Substitutions in a minibinder against a Rubrobacter phosphatase domain

The target, a phosphotyrosine protein phosphatase I domain-containing protein from Rubrobacter: MLFVCRANVCRSPMAEWMFNALAGEVGEGFQAQSAGVAAREGFDMAPRTRDVLHELGYPAGEHRSRSVSGEAFREADVVLTMSRRQSAALAERFGEERKVSTLAEFAGDFAEPDIADPYGMTIFHYRTAARRIDRCVRRVLERLSEGDYPRGD

The starting 87-residue minibinder: PSPKARAQAPFAYEQFWFNMRVRFLAKEQGADKSSPLYKRLRRAIRKPPRDSAAYDALVLELMAAYGVDPNEEFDEDFDDEDFDDDD

Modelled complex:
């Protein structure tokens, strides 16, 4: 599982840490990483990303931002982006469109496929994004536990 | 700018993106340079708020006045040296 946002300091680290904590609680073998379509290398997650993870009761350990590599993309069974634009960019760059979708759509929310970028905005924007990602990630884990995987190639 | 330089203050990276959004407003929307809001934005660029509540209040004013869309992305390669142009 690879979660992807723009800069890999807000939305995709939220999803990674939430997913891994939830998957660890149920004893499933699922594991996630995160990256960005336009990330600069080596940043910690944004301080407010860590704050909202803790507010929701999740751990937030060491994080270093990275761009999506060809290796990380190919190794991932499922790639979940925070927007349709990011999904389109990855599909164009790497060509394996069937394993790429938005987190929201994979979680069953086709009406609102994009999760707003809280970066550079207020704490309320961070909380809104975190709550939405939390709901989506819980539904993703439920779907995977039922054996409902996207068609990968 | 190096990742370490951008991450040295508690929310310095958020302030960097705030400054970039203000620069886009000045260039793209033709902001009224005589307005009190524009003058506060220019001052915040030169002396960013260190208090997170003051930062958030300024972001909310920016959104209310100019309709900034948080889903609207801009190029990270935008040269922040242009930001020191005369105000």
């Amino acid at each position: 599982m690879l979660f992807v946002c723009r800069a890999n300091v807000c939305r995709s680290p939220m999803a990674e840490w939430m997913f891994n904590a939830l998957a660890g609680e149920v004893g499933e073998g699922f594991q996630a990483q995160s990256a960005g379509v336009a990330a600069r290398e080596g940043f910690d997650m944004a301080p407010r990303t860590r704050d909202v993870l803790h507010e929701l009761g999740y751990p937030a350990g060491e994080h270093r931002s990275r761009s999506v590599s060809g290796e990380a993309f190919r190794e991932a069974d499922v790639v979940l982006t925070m927007s349709r634009r990011q999904s389109a960019a990855l599909a164009e760059r790497f060509g394996e469109e069937r394993k790429v979708s938005t987190l929201a759509e994979f979680a069953g929310d086709f009406a609102e496929p994009d999760i707003a970028d809280p970066y550079g905005m207020t704490i309320f924007h961070y909380r809104t994004a975190a709550r939405r990602i939390d709901r989506c990630v819980r539904r993703v884990l439920e779907r995977l536990s039922e054996g409902d995987y996207p068609r990968g190639d | 700018p190096s990742p370490k330089a951008r991450a040295q203050a508690p929310f310095a990276y958020e302030q960097f993106w705030f400054n970039m959004r203000v620069r886009f407003l000045a260039k793209e929307q033709g902001a009224d340079k005589s307005s009190p809001l524009y003058k506060r934005l220019r001052r915040a660029i030169r002396k960013p708020p260190r208090d997170s509540a003051a930062y958030d209040a300024l972001v909310l004013e920016l959104m209310a006045a100019y309709g900034v869309d948080p889903n609207e992305e801009f190029d990270e390669d935008f040269d922040d040296e242009d930001f020191d142009d005369d105000d």

The site centers on the target's Ala116–Thr122 loop and the helical Ile123, His125 and Tyr126. It also takes in Phe43–Arg48, Arg6, Arg40, Ser83, Arg85 and Gln86. The binder meets it with helices 1 and 3 and an acidic tail. All structures and outcomes here are computed, not measured. Each candidate is compared with the baseline, the best design so far.

The first candidate has p.Phe74Gln and p.Glu76Asp. Predicted verdict: an equivalent binder. Binder Phe74 only grazes target Arg6, and Gln74 finds no lasting partner. Position 76 trades packing against that arginine for a backbone hydrogen bond, apparently an even exchange. The starting design remains the baseline.

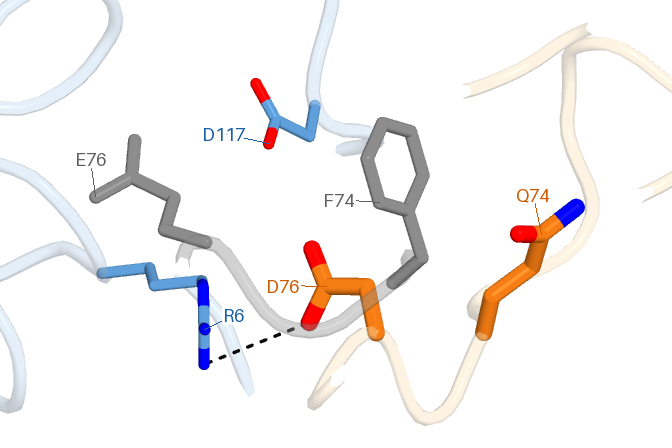
p.Glu76Asp and p.Phe74Gln near target Arg6 and Asp117, with the old binder laid onto the new pose, old side chains gray, new ones orange and target residues blue. Only one of the repeated predictions is pictured each time, with dashes for its possible hydrogen bonds; the text counts only contacts that most of the models share.

With p.Val59Ala and p.Met63Leu, predicted affinity decreases, and no reliable pose emerges. In the baseline, binder Val59 rests on target Met121 and Thr122, and binder Met63 on target Met121 and His125. A smaller alanine and a shorter, branched leucine may cover this patch less well.

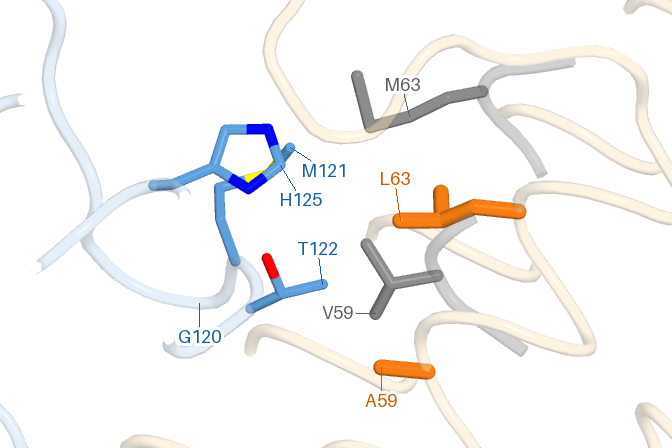
p.Val59Ala and p.Met63Leu with target Gly120, Met121, Thr122 and His125.

Carrying p.Asp56Ser and p.Met63Phe, the binder is predicted to bind worse than the baseline. Its placement becomes uncertain. Serine cannot reproduce the salt bridge from binder Asp56 to target Arg48, and a rigid ring may fit poorly where the flexible methionine lies. Either could be responsible.

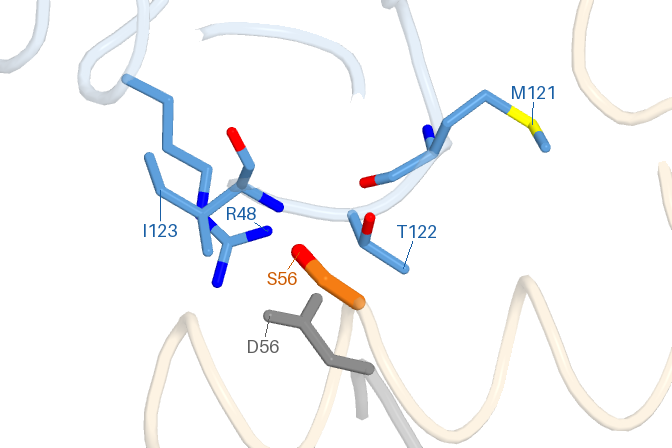
p.Asp56Ser laid onto the earlier pose, with target Arg48, Met121, Thr122 and Ile123.

Next come p.Tyr55Val and p.Asn71Val. Predicted verdict: an impaired binder, with no dependable pose. Binder Tyr55, in helix 3, hydrogen bonds to the backbone of target Gly120, which a valine side chain cannot do. Binder Asn71 only brushes target Ala116, so it seems to have less to lose.

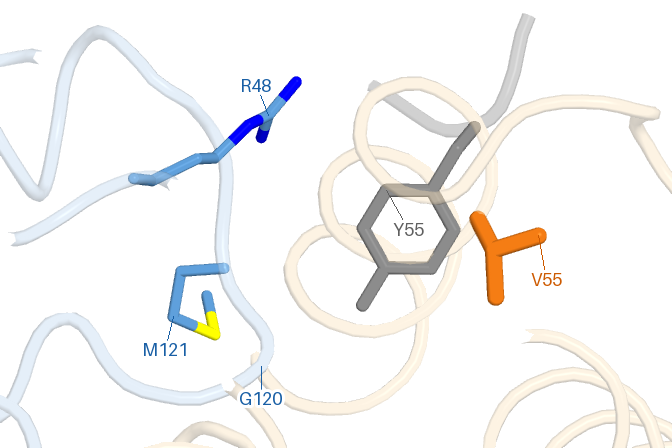
p.Tyr55Val laid onto the earlier pose, with target Arg48, Gly120 and Met121.

With p.Tyr55Asn alone, affinity is expected to decrease. The pose is again uncertain, and this time position 55 is isolated. Asparagine can donate hydrogen bonds but is much shorter than tyrosine, so reaching target Gly120 probably takes length as well as polarity.

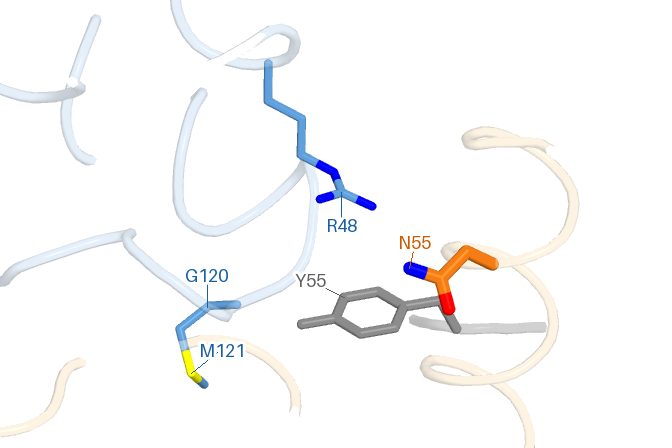
p.Tyr55Asn with target Arg48, Gly120 and Met121.

Carrying p.Glu14Leu and p.Arg21Lys, the binder is modelled to bind worse. It has no convincing placement. In helix 1, Glu14 lies against target Gly120 and hydrogen bonds to target Tyr126, while binder Arg21 leans on target Met121. Leucine gives up the hydrogen bond; lysine keeps the charge but changes the shape.

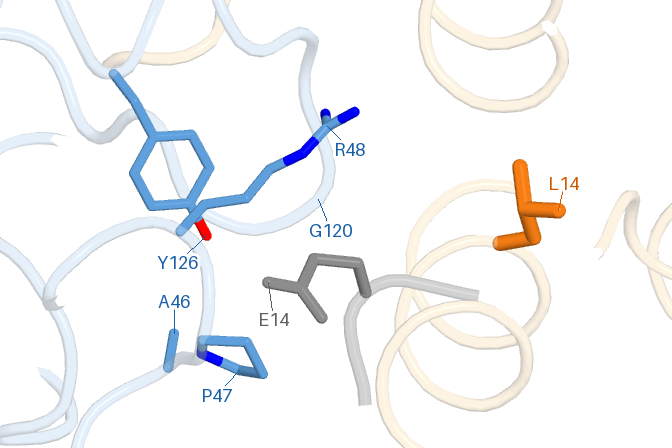
p.Glu14Leu laid onto the earlier pose, with target Ala46, Pro47, Arg48, Gly120 and Tyr126.

The next candidate pairs p.Arg6Lys with p.Tyr13Arg. Predicted verdict: an improved binder. Binder position 6 has no stable contact either way, and binder Arg13 lies against target Phe43 as the tyrosine did. Arginine can stack favorably on an aromatic ring, but the contacts do not explain the gain. Both substitutions enter the baseline.

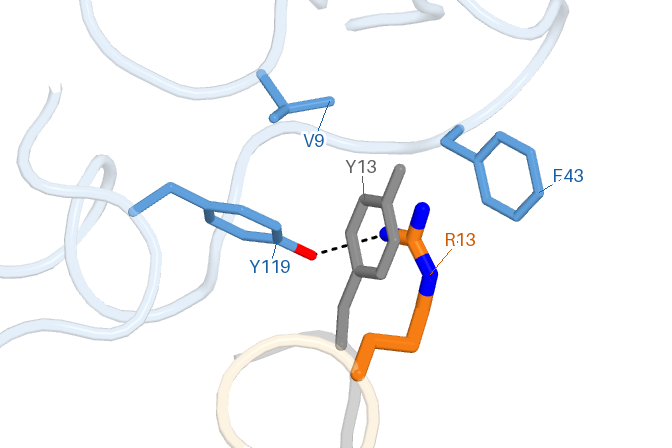
p.Tyr13Arg with target Val9, Phe43 and Tyr119.

With p.Pro10Gln and p.Asp80Glu, predicted affinity increases greatly. Binder Pro10 only skims target Pro47, whereas Gln10 packs against it and hydrogen bonds to the backbone of target Asp44 and Met45. An amide suits exposed loop backbone, and removing proline may also steady helix 1. Binder position 80 stays uninvolved, so Gln10 is the likelier cause, though it is not tested alone.

Elsewhere, binder Ala7 gains contact with target Pro47, and binder Glu14 hydrogen bonds to the target Gly120 backbone. Binder Trp17 loses target Tyr119, and binder Glu76 loses a salt bridge to target Arg6. Both substitutions are kept.

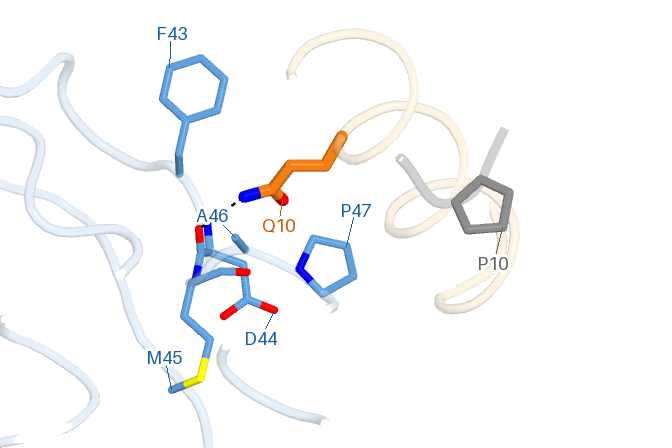
p.Pro10Gln with target Phe43, Asp44, Met45, Ala46 and Pro47, the old binder laid onto the new pose.

Carrying p.Phe11Leu and p.Ser52Arg, the binder is predicted to bind far worse than this new baseline. No trustworthy pose remains. Binder Phe11 lies against target Arg48, and binder Ser52 sits just within its reach. The pair removes a ring suited to that arginine and puts a potentially repulsive charge beside it.

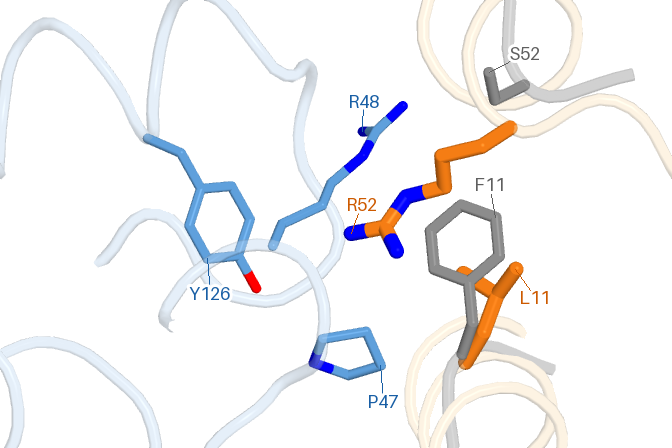
p.Phe11Leu and p.Ser52Arg laid onto the earlier pose, with target Pro47, Arg48 and Tyr126.

Now p.Gln10Ala accompanies p.Ser52Arg. Predicted verdict: a severely impaired binder, again without a reliable pose. Alanine lacks the amide that bonds to target Asp44 and Met45. However, binder Arg52 is shared with the previous candidate and could account for both drops, so this does not establish what Gln10 is worth.

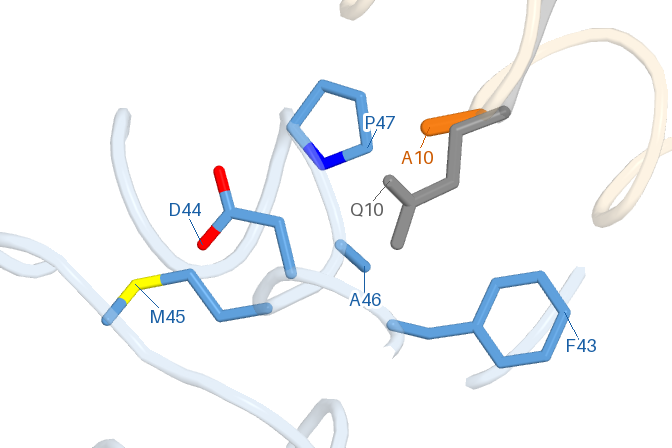
p.Gln10Ala laid onto the earlier pose, with target Phe43, Asp44, Met45, Ala46 and Pro47.

With p.Asp56Glu and p.Asn71Met, affinity is expected to fall sharply. The pose is unresolved. Binder Asp56 now pairs with target Arg48, touches target Thr122 and hydrogen bonds to the backbone of target Ile123. Glutamate keeps the charge, but its extra carbon may spoil that geometry. A bulkier binder residue 71 near target Ala116 could also contribute.

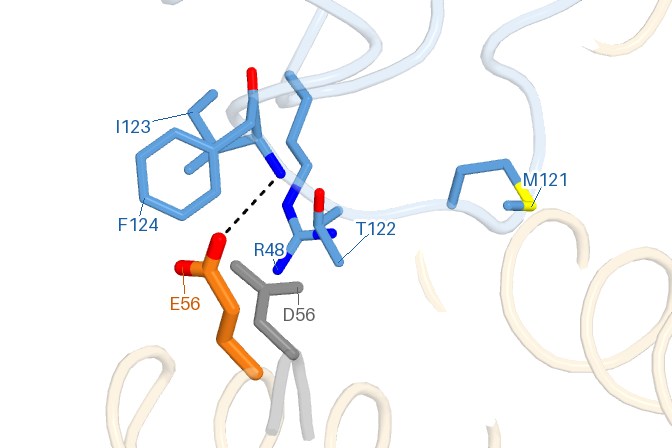
p.Asp56Glu with target Arg48, Met121, Thr122, Ile123 and Phe124.

Carrying only p.Phe18Tyr, the binder is predicted to bind far worse. Binder Phe18 sits on target Gly120 and Met121, but Tyr18 packs against and hydrogen bonds to target Arg6 in a shifted pose. Binder Glu76 gains a salt bridge to target Arg11, while binder Ala7, Pro70 and Asp75 lose their contacts with target Pro47, Met121 and Arg6, respectively. The added hydroxyl seems poorly accommodated in the original position.

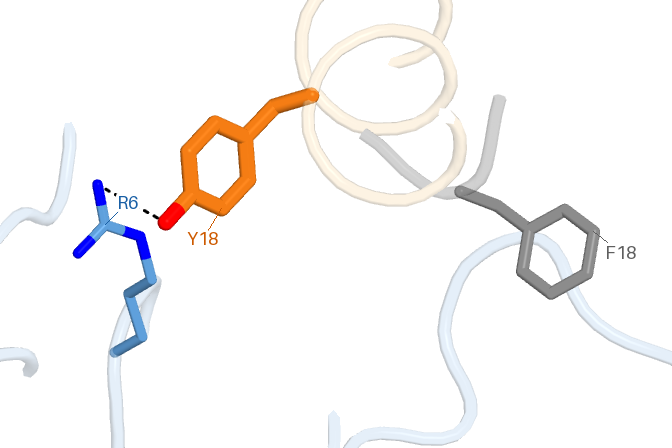
p.Phe18Tyr with target Arg6, the old binder laid onto the new pose.

The next pair is p.Phe11Arg and p.Phe18Leu. Predicted verdict: a severely impaired binder. The pose moves, taking binder residue 11 from target Arg48 to Phe43, perhaps through charge repulsion, and leaving binder Leu18 just grazing target Arg40. Binder Ala12 and Phe16 gain backbone hydrogen bonds to target Tyr119, but binder Gln10 loses its hydrogen bonds and binder Lys4 approaches the like-charged target Arg64.

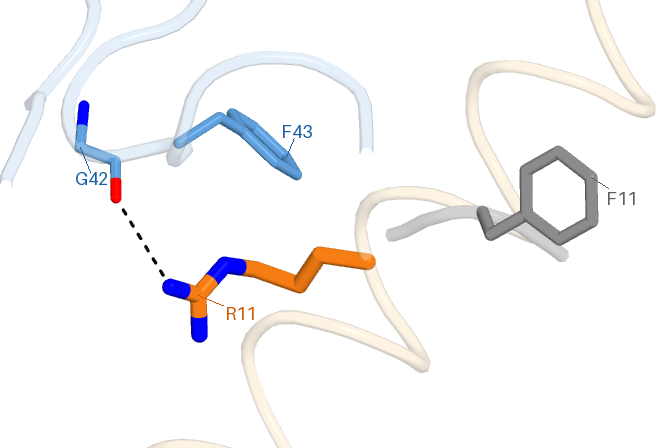
p.Phe11Arg with target Gly42 and Phe43, the old binder laid onto the new pose.

With p.Leu60Ser and p.Glu73Asp, predicted affinity drops steeply, and the placement is doubtful. Binder Leu60 covers target Thr122, while binder Glu73 hydrogen bonds to target Ser83 and Gln86. Both replacements are shorter and may fall short of those partners.

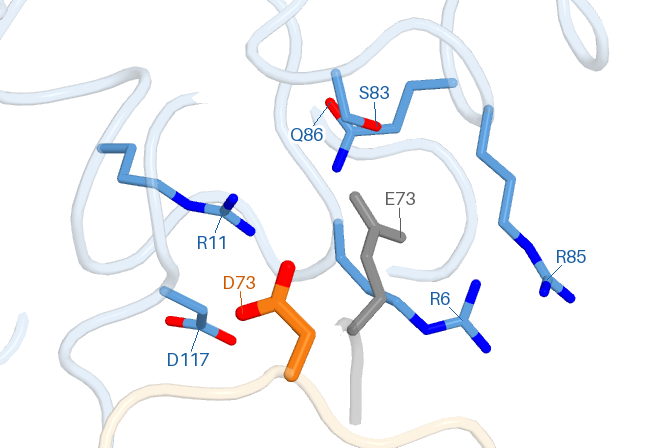
p.Glu73Asp laid onto the earlier pose, with target Arg6, Arg11, Ser83, Arg85, Gln86 and Asp117.

Carrying p.Pro49Met, the binder is predicted to bind better than the baseline. Neither residue at this loop position holds a contact with the target, yet binder Gln10 gains packing with target Asp44, binder Trp17 regains target Tyr119, and binder Asp75 forms a salt bridge with target Arg85. The effect looks indirect, perhaps from a less constrained loop letting the helices settle. Met49 joins the baseline.

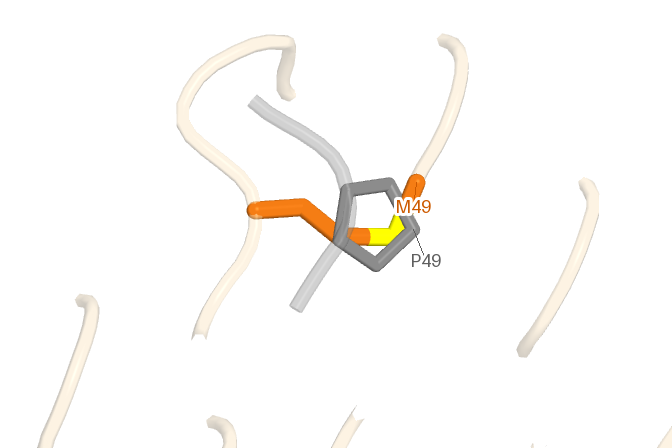
p.Pro49Met, with no target residue close enough to be drawn.

Then come p.Ala7Trp and p.Phe18Gly. Predicted verdict: an equivalent binder. Binder Trp7 keeps the packing on target Pro47 and adds hydrogen bonds to its backbone and to target Asp51. Binder Gly18 gives up most of the ring's contact, binder Val68 picks up target Met121, and binder Gln10 stops packing on target Asp44. Gains may offset losses, and the ring at 18 appears dispensable in this combination. The baseline is unchanged.

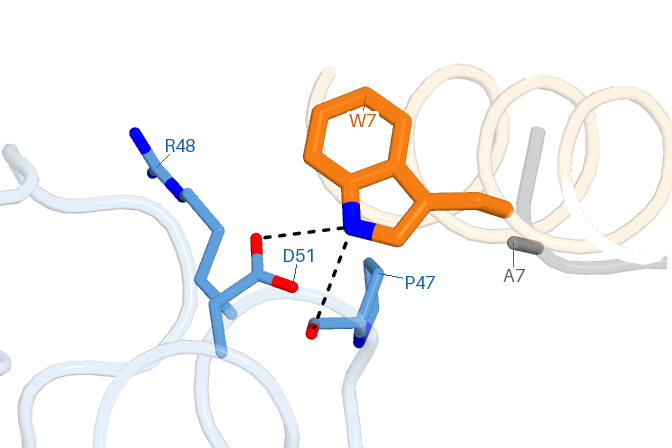
p.Ala7Trp with target Pro47, Arg48 and Asp51.

With p.Arg21Tyr and p.Met63Asp, affinity is expected to decrease greatly. No credible pose is found. Binder Arg21 by now only brushes target Met121, whereas binder Met63 lies against target Met121 and His125. A short, charged aspartate on that largely nonpolar patch is the more obvious suspect, though the tyrosine is not cleared.

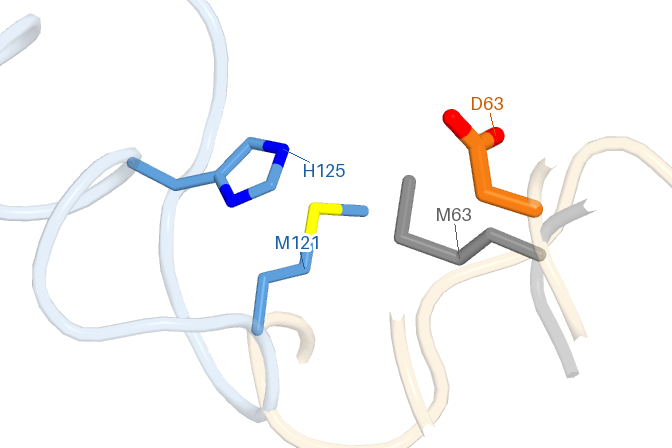
p.Met63Asp laid onto the earlier pose, with target Met121 and His125.

Carrying p.Glu14Phe and p.Asp56Tyr, the binder is modelled to bind far worse. Its placement is unreliable. In the baseline, both acids form salt bridges with target Arg48 and hydrogen bond to the target backbone, Glu14 at Gly120 and Asp56 at Ile123. Bulky, neutral rings forfeit the charge pairing and probably crowd the site.

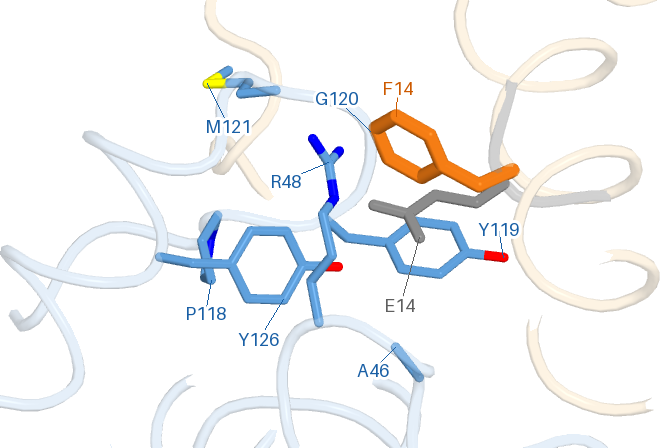
p.Glu14Phe laid onto the earlier pose, with target Ala46, Arg48, Pro118, Tyr119, Gly120, Met121 and Tyr126.

Another candidate combines p.Glu14Gln and p.Glu73Asn. Predicted verdict: a severely impaired binder. Binder Gln14 still hydrogen bonds to target Tyr126 and packs on target Ala46 and Tyr119, but loses the bonds to target Arg48 and Gly120. Binder Asn73 only skims target Ser83 and Asp114, where glutamate bonded to Ser83 and lay against target Arg85. Binder Val59 also leaves target Met121. Losing negative charge beside target arginines is a plausible cause.

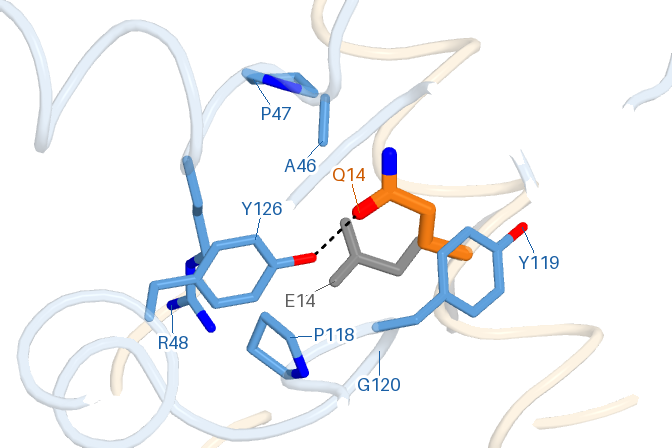
p.Glu14Gln with target Ala46, Pro47, Arg48, Pro118, Tyr119, Gly120 and Tyr126.

The best design carries p.Arg6Lys, p.Pro10Gln, p.Tyr13Arg, p.Pro49Met and p.Asp80Glu. It is predicted to bind far better than the start, with a confidently modelled interface.

Its sequence: PSPKAKAQAQFAREQFWFNMRVRFLAKEQGADKSSPLYKRLRRAIRKPMRDSAAYDALVLELMAAYGVDPNEEFDEDFDEEDFDDDD

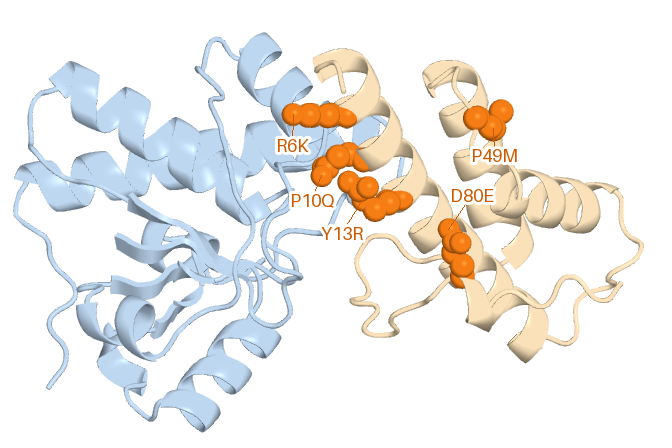
The final complex, with the target pale blue, the binder pale orange and side chains that differ from the start as orange spheres.

The predictions favor surrounding target Arg48 with binder Glu14, Asp56 and the ring of Phe11. They favor side chains that reach exposed target backbone: binder Gln10 for Asp44 and Met45, and binder Tyr55 for Gly120. Target Met121, Thr122 and His125 suit a nonpolar face of binder Val59, Leu60 and Met63, supported by Phe18 and Pro70. Binder Arg13 and Trp17 cover target Phe43 and Tyr119, while the acidic binder Glu73, Asp75 and Asp79 meet target Ser83, Arg85, Arg6 and Arg40. Away from the interface, methionine is preferred to proline at binder position 49.

The clearest things to avoid are asparagine at binder position 55 and tyrosine at 18, each tested alone. Paired substitutions also argue, less firmly, against positive charge near target Arg48, neutralizing or resizing the binder's acids at 14, 56 and 73, and shrinking or charging the nonpolar face of helix 3.